# Mutating a nanobody against a helix-turn-helix protein

Our target is a helix-turn-helix domain-containing protein: MFENYDDVVHVEDLMEMLDIGRNKAYELLQSGKVKSFKIGKSYRIPKVCIQQYVLSKVNMKIEEFTGNSY

Our starting binder is a nanobody: QVQLVESGGGLVQAGGSLRLSCAASGSISSFFMVGWYRQAPGKQRELVAAIILGYITVYADSVKGRFTISRGNAKNTVYLQMNSLSVEDTAVYYCAAPDFWGYMVDLENPENPYWGQGTQVTVSS

Predicted starting complex, target first:
């Protein structure tokens, strides 16, 4: 997943990878839904943290639909 | 509570090498990161190196190419191999594992870190 991206990416990469705007990207980072670290003023985001977010969102959505349909 | 204990400091001639160890005393849990920091007299504590998720490494520009951070699996330790030492590397070295309650870690200014007592590194000319 995200094979063409480095192991550590920046906010602009997160926006592209998830197809989201800047406000939503910072919301994910500031809320901890996507874990990150900073060096100076630059966010650095481990690719695996983005992958974990994507997988958790799919699992949550699948579980939510299953529970609500019945 | 996990405590981190630094060791391996000492006196070394310029151009020499030292290996610092950061060992947890007590139960070990997975840390998001473990960092090495140093503080020279009259200066602020600064980031030297960090290892994130056990494999992503970050170095301060002043030590890049000379220092190597690594994780030792058998002892739940983190090492800092310091080569080509100069007098400007003289400092007390600390290891820290910042509080995982945060979801973003400022490597240069970590919040609520558990500092050890430090280990003195002195480089003579």
């Amino acid at each position: 997943m995200f094979e063409n991206y480095d192991d550590v990416v920046h906010v602009e990469d997160l926006m592209e990878m998830l197809d989201i705007g800047r406000n939503k990207a910072y919301e994910l980072l500031q809320s901890g839904k996507v874990k990150s670290f900073k060096i100076g003023k630059s966010y650095r985001i481990p690719k695996v943290c983005i992958q974990q977010y994507v997988l958790s969102k799919v699992n949550m959505k699948i579980e939510e639909f299953t529970g609500n349909s019945y | 509570q996990v405590q981190l204990v630094e060791s391996g400091g000492g006196l070394v001639q310029a151009g020499g090498s030292l290996r610092l160890s950061c060992a947890a005393s007590g139960s070990i849990s997975s840390f998001f990161m473990v960092g090495w920091y140093r503080q020279a007299p009259g200066k602020q504590r600064e980031l030297v190196a960090a290892i994130i998720l056990g494999y992503i490494t970050v170095y301060a520009d002043s030590v890049k190419g000379r220092f190597t951070i690594s994780r030792g699996n058998a002892k739940n330790t983190v090492y800092l191999q310091m080569n080509s030492l100069s007098v400007e590397d003289t400092a007390v070295y600390y290891c820290a594992a910042p509080d995982f309650w945060g979801y973003m870690v400022d490597l240069e200014n970590p919040e609520n870190p558990y500092w050890g007592q430090g280990t003195q590194v002195t480089v003579s000319s």

Residues are numbered sequentially along each chain, not by an antibody scheme. Every structure and outcome here is computed, and none comes from an experiment.

The site centres on a target strand, Phe37 to Ile39, with Lys35, Ser36, Tyr43 and Pro46 nearby. The binder's CDR3 loop hydrogen-bonds to this strand, backbone to backbone, while CDR2 lays hydrophobic side chains against target Val8, Phe37, Ile39 and Pro46.

## Ile56 to Lys

We begin in CDR2, putting lysine in place of Ile56, which rests against target Val8 and Pro46. Predicted binding strength is far lower than for the starting design. The variant cannot be placed reliably, probably because a charge suits this nonpolar patch poorly.

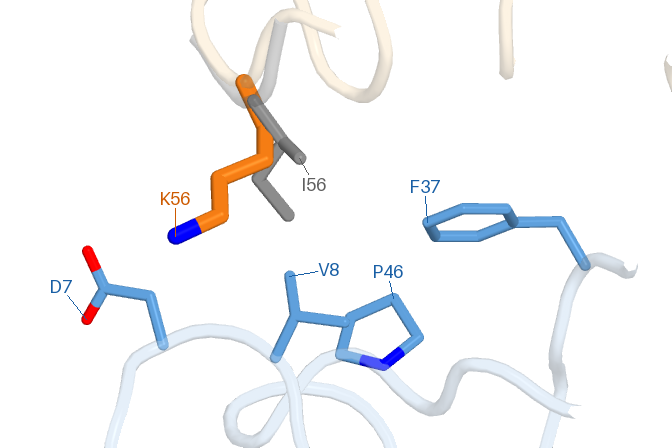
Ile56 to Lys, overlaid on the earlier pose, with the old side chain gray, the new one orange, and target Asp7, Val8, Phe37 and Pro46 blue. Here and below, any dashes link polar atoms that lie close in one sampled model; a bond that most other predictions lack is treated as absent in the text.

## Tyr55 to Lys

Binder Tyr55 only grazes target Asp7 and Val48. If we change it to lysine, the nanobody is expected to bind less strongly. No dependable pose emerges, so a positive charge near that aspartate apparently cannot stand in for the ring.

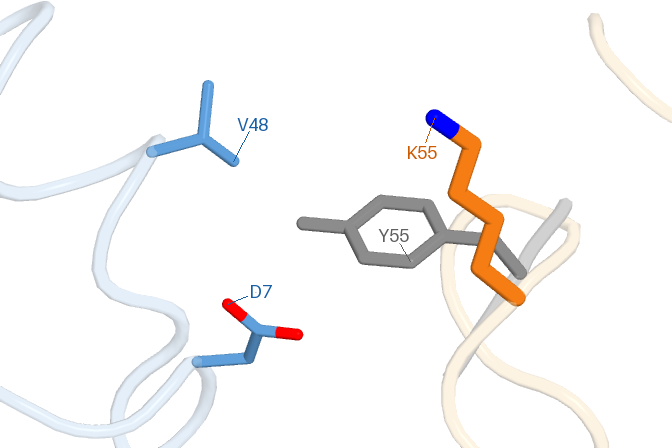
Tyr55 to Lys, beside target Asp7 and Val48.

## Tyr55 to His

The same tyrosine, brushing target Asp7 and Val48, now becomes histidine. Per the model, this probably impairs recognition. The binding geometry becomes uncertain, and the result suggests that a smaller, more polar ring is not enough.

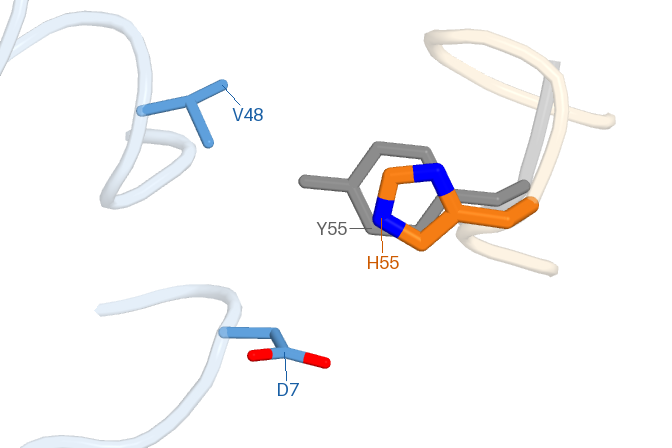
Tyr55 to His, beside target Asp7 and Val48.

## Tyr55 to Asn and Leu107 to Phe

This step makes Tyr55 asparagine and Leu107 phenylalanine. The tyrosine skims target Asp7 and Val48, while the leucine lies on target Phe37 and Ile39 and bonds to the Lys38 backbone. The pair is predicted to reduce affinity sharply. With no trustworthy pose, we cannot separate the lost tyrosine from possible crowding at the strand.

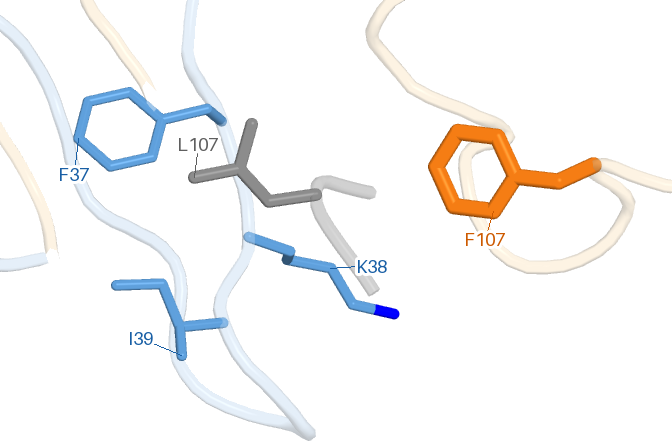
Leu107 to Phe, overlaid on the earlier pose, with target Phe37, Lys38 and Ile39.

## Ile52 to Met and Glu108 to Gln

Ile52, touching target Phe37, becomes methionine, and Glu108, hydrogen-bonded to the backbone of target Gly40, becomes glutamine. The thing to know is that this greatly weakens the modelled interaction. There is no clear pose, and losing either the branched shape or the charge could be responsible.

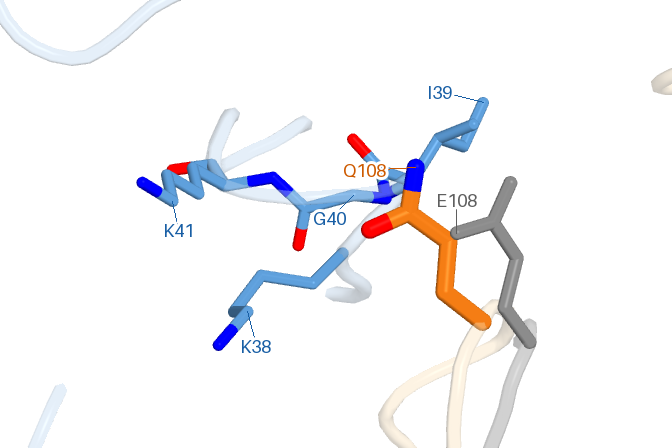
Glu108 to Gln, overlaid on the earlier pose, with target Lys38 through Lys41.

## Ile56 to Pro

Back at Ile56, against target Val8 and Pro46, we substitute proline. Computed binding strength is far lower than for the current lead, still our starting design. The binder finds no convincing placement. Proline and lysine both give up isoleucine's branched hydrophobic shape, which may be what matters, and proline could also distort the loop.

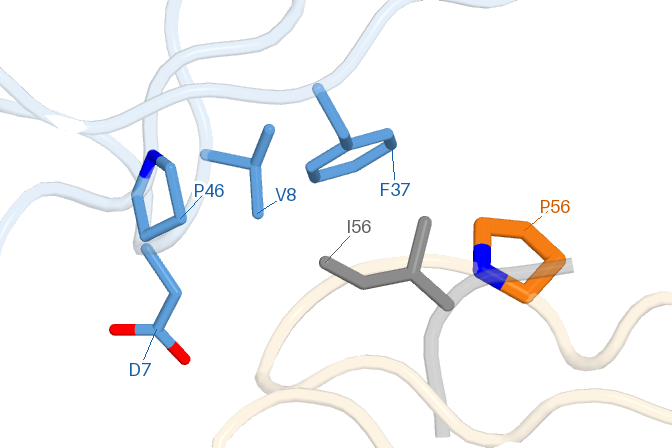
Ile56 to Pro, with target Asp7, Val8, Phe37 and Pro46.

## Gly102 to Asp

Gly102, in CDR3, has no lasting contact with the target. With aspartate here, the nanobody is predicted to bind more strongly, and this becomes the current lead.

The backbones of binder Asp102 and Trp101 now hydrogen-bond to target Lys35, and Trp101 also leans on that lysine. Binder Tyr55 settles against target Asp7, while binder Phe32 leaves target Ser36. Replacing a flexible glycine may steady the loop. The negative charge could suit the lysine too, although no salt bridge appears.

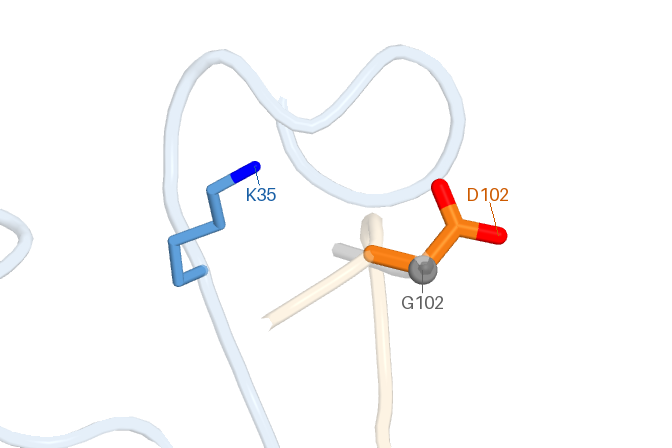
Gly102 to Asp, with target Lys35.

## Met104 to Thr and Glu108 to Asp

Met104, lying across target Ser36, Phe37, Lys38 and Tyr43, becomes threonine. Glu108, touching target Ile39 and bonded to Gly40, becomes aspartate. Per the model, recognition probably stays about the same, and the current lead stands.

Threonine keeps the packing and adds hydrogen bonds to target Ser36 and the Leu29 backbone. Aspartate holds Gly40 but loses Ile39. Meanwhile, binder Tyr103 loses its bonds to target Ser36, so gains and losses may cancel.

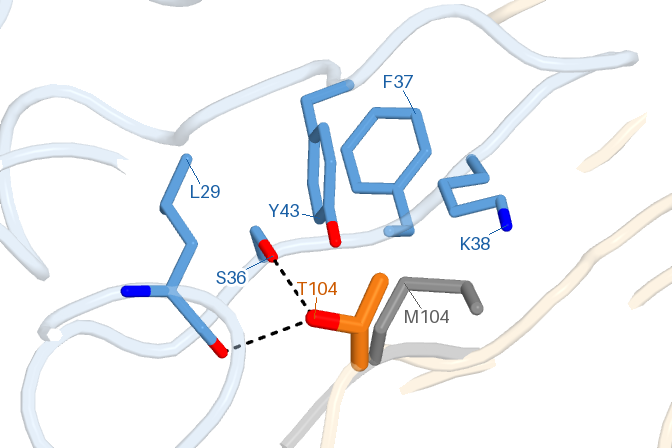
Met104 to Thr, with target Leu29, Ser36, Phe37, Lys38 and Tyr43.

## Pro110 to Leu

Binder Pro110, which makes no regular target contact, becomes leucine. This is predicted to enhance affinity, and we carry it forward. Leucine does not engage the target either, so contacts do not explain the gain. Perhaps removing proline's constraint lets CDR3 settle more easily.

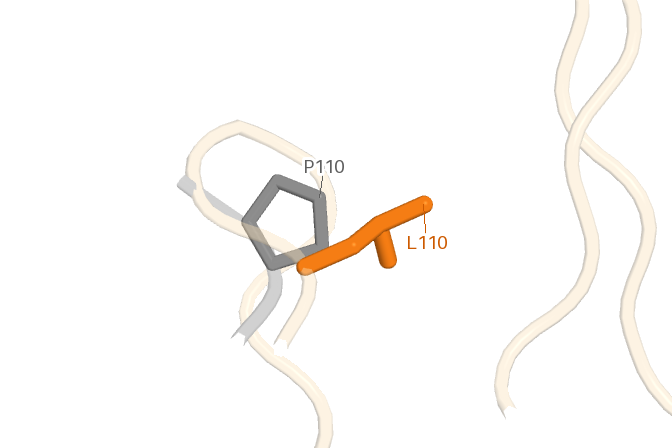
Pro110 to Leu, with no target residue near enough to draw.

## Ile52 to Phe and Leu107 to Phe

Now Ile52 and Leu107 both become phenylalanine. Both original side chains touch target Phe37, and the leucine also meets Ile39 and bonds to the Lys38 backbone. The main point is that the computed interaction weakens greatly. No reliable pose remains. The rings may overcrowd this patch, though neither mutation is tested alone.

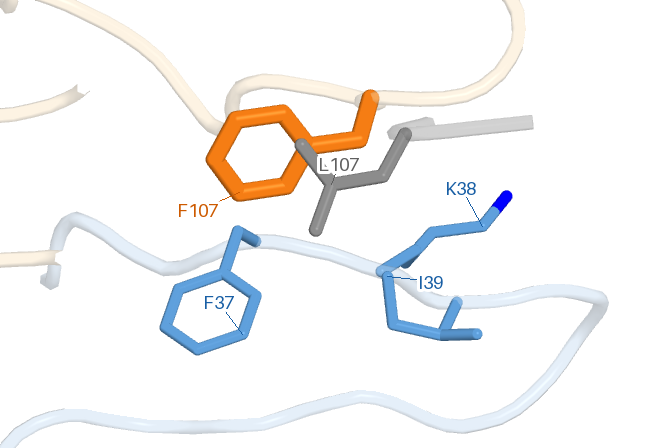
Leu107 to Phe, with target Phe37, Lys38 and Ile39.

## Trp101 to Ser and Leu107 to Ile

Trp101, which covers target Lys35, Ser36 and Pro46 and hydrogen-bonds to the first two, becomes serine. Leu107, along target Phe37 to Ile39, becomes isoleucine. Predicted binding strength falls far below that of the current lead.

Isoleucine keeps leucine's contacts, but serine lets go of the target. Binder Asp102 loses its bond to target Lys35 and binder Met104 loses some packing, although binder Phe32 gains contact with target Lys35 through Phe37. The missing tryptophan is the likelier cause, but this step does not isolate it.

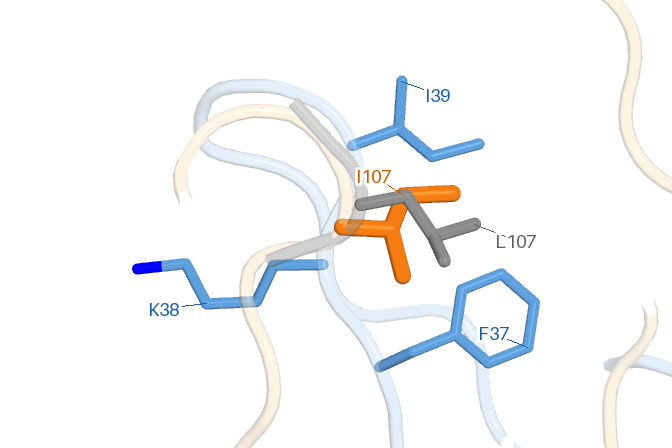
Leu107 to Ile, with target Phe37, Lys38 and Ile39.

## Met104 to Pro and Val105 to Ile

Binder Met104 touches target Ser36 through Lys38 and Tyr43, and binder Val105 shares backbone hydrogen bonds with target Ser36 and Lys38. If they become proline and isoleucine, respectively, binding is expected to strengthen. Both join the current lead.

Proline keeps target Lys38 and Tyr43 and reaches Leu29 and Gln30. Isoleucine retains the backbone bonds and takes over packing against Phe37. Binder Leu53 gains contact with target Pro46 as binder Trp101 loses it, and binder Asp102 gives up its bond. A stiffer loop with a fuller side chain at 105 plausibly outweighs the losses.

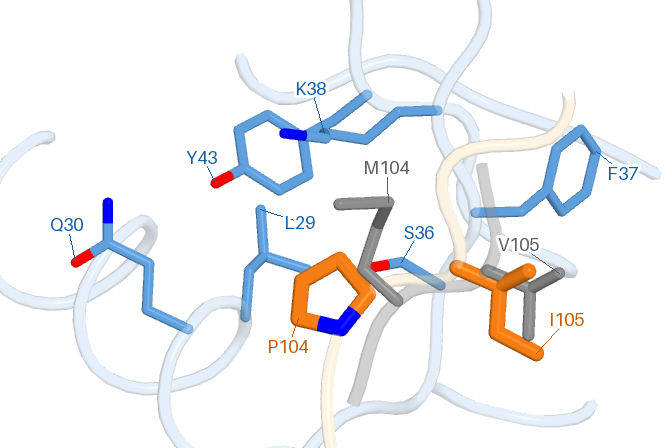
Met104 to Pro and Val105 to Ile, with target Leu29, Gln30, Ser36 through Lys38, and Tyr43.

## Tyr55 to Leu and Pro104 to Asn

Tyr55, resting on target Asp7, becomes leucine. Pro104, against target Leu29, Gln30, Lys38 and Tyr43, becomes asparagine. Per the model, this probably impairs recognition severely.

Leucine leaves Asp7 and merely grazes target Tyr70. Asparagine bonds to target Ser36 and touches Phe37, but loses the helix residues Leu29 and Gln30. Either loss of packing could matter.

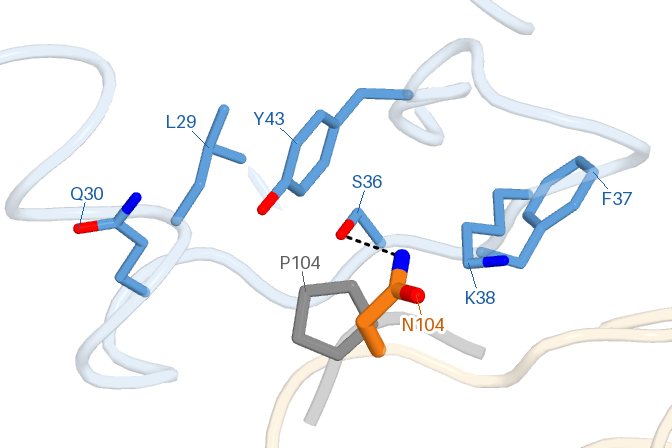
Pro104 to Asn, with target Leu29, Gln30, Ser36 through Lys38, and Tyr43.

## Pro104 to Thr and Glu108 to Asp

Pro104, bridging the target's helix and strands, becomes threonine, while Glu108, bonded to target Gly40, becomes aspartate. Compared with the current lead, this is predicted to reduce affinity.

Aspartate keeps its bond, and threonine trades target Leu29 and Gln30 for Ser36 and Phe37. The same two residues made little difference when 104 started as methionine, which suggests that proline itself contributes.

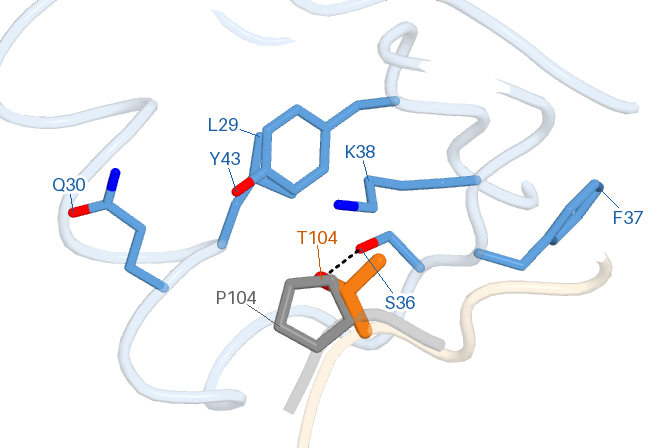
Pro104 to Thr, with target Leu29, Gln30, Ser36 through Lys38, and Tyr43.

## Ser29 to Asp

Binder Ser29, in CDR1, has no persistent target contact and becomes aspartate. Modelled binding strength seems level with the current lead, so serine stays. Aspartate also finds no partner, which probably explains the tolerance.

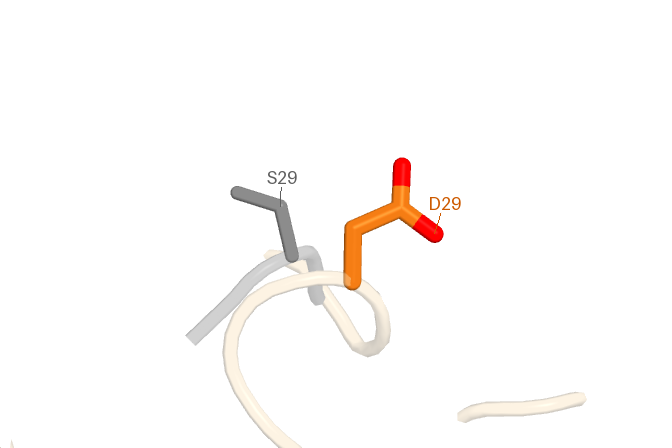
Ser29 to Asp, with no target residue near enough to draw.

## Leu53 to Met

Leu53, against target Pro46, becomes methionine. The nanobody is expected to bind about as strongly, and we keep leucine. Methionine holds Pro46 and also reaches target Val48, but that extra contact apparently adds little.

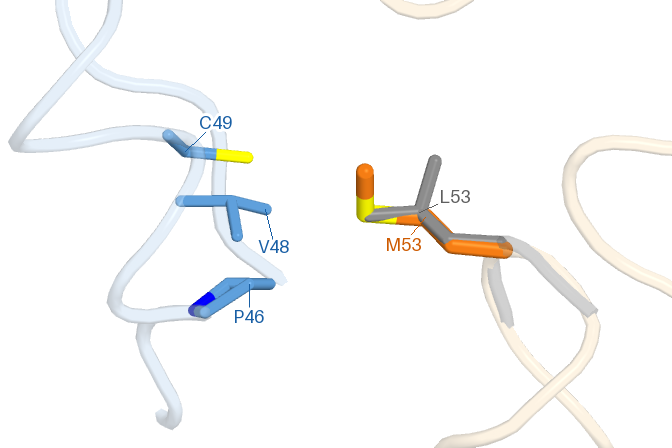
Leu53 to Met, with target Pro46, Val48 and Cys49.

## Gly102 to Asp, Met104 to Pro, Val105 to Ile and Pro110 to Leu together

The best design carries these four CDR3 mutations: QVQLVESGGGLVQAGGSLRLSCAASGSISSFFMVGWYRQAPGKQRELVAAIILGYITVYADSVKGRFTISRGNAKNTVYLQMNSLSVEDTAVYYCAAPDFWDYPIDLENLENPYWGQGTQVTVSS

It is predicted to bind far better than the start, with a confidently modelled interface.

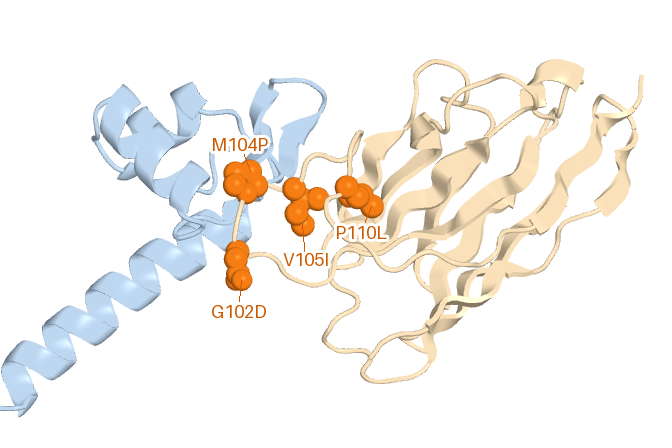
The final complex, with the target pale blue, the binder pale orange and the mutated side chains as orange spheres.

So what does this target want? The predictions favor a CDR3 whose backbone, at 105 and 107, pairs with target Ser36 and Lys38. Around that pairing, they favor binder Trp101 against target Lys35, Pro104 reaching the target helix with Ile105 beside it, and an acidic residue at 108 bonding to target Gly40. Binder Asp102 and Leu110 help without steady contacts in the final complex, perhaps by shaping the loop.

They also favor aliphatic side chains at binder 52, 53, 56, 58 and 107, covering target Val8, Phe37, Ile39 and Pro46, and tyrosine at 55 beside target Asp7. They argue against lysine or proline at 56 and against the replacements tried for Tyr55. On the evidence of paired mutations only, they also discourage phenylalanine at 52 or 107, shrinking Trp101, and trading Pro104 for a small polar residue, even one that adds a hydrogen bond.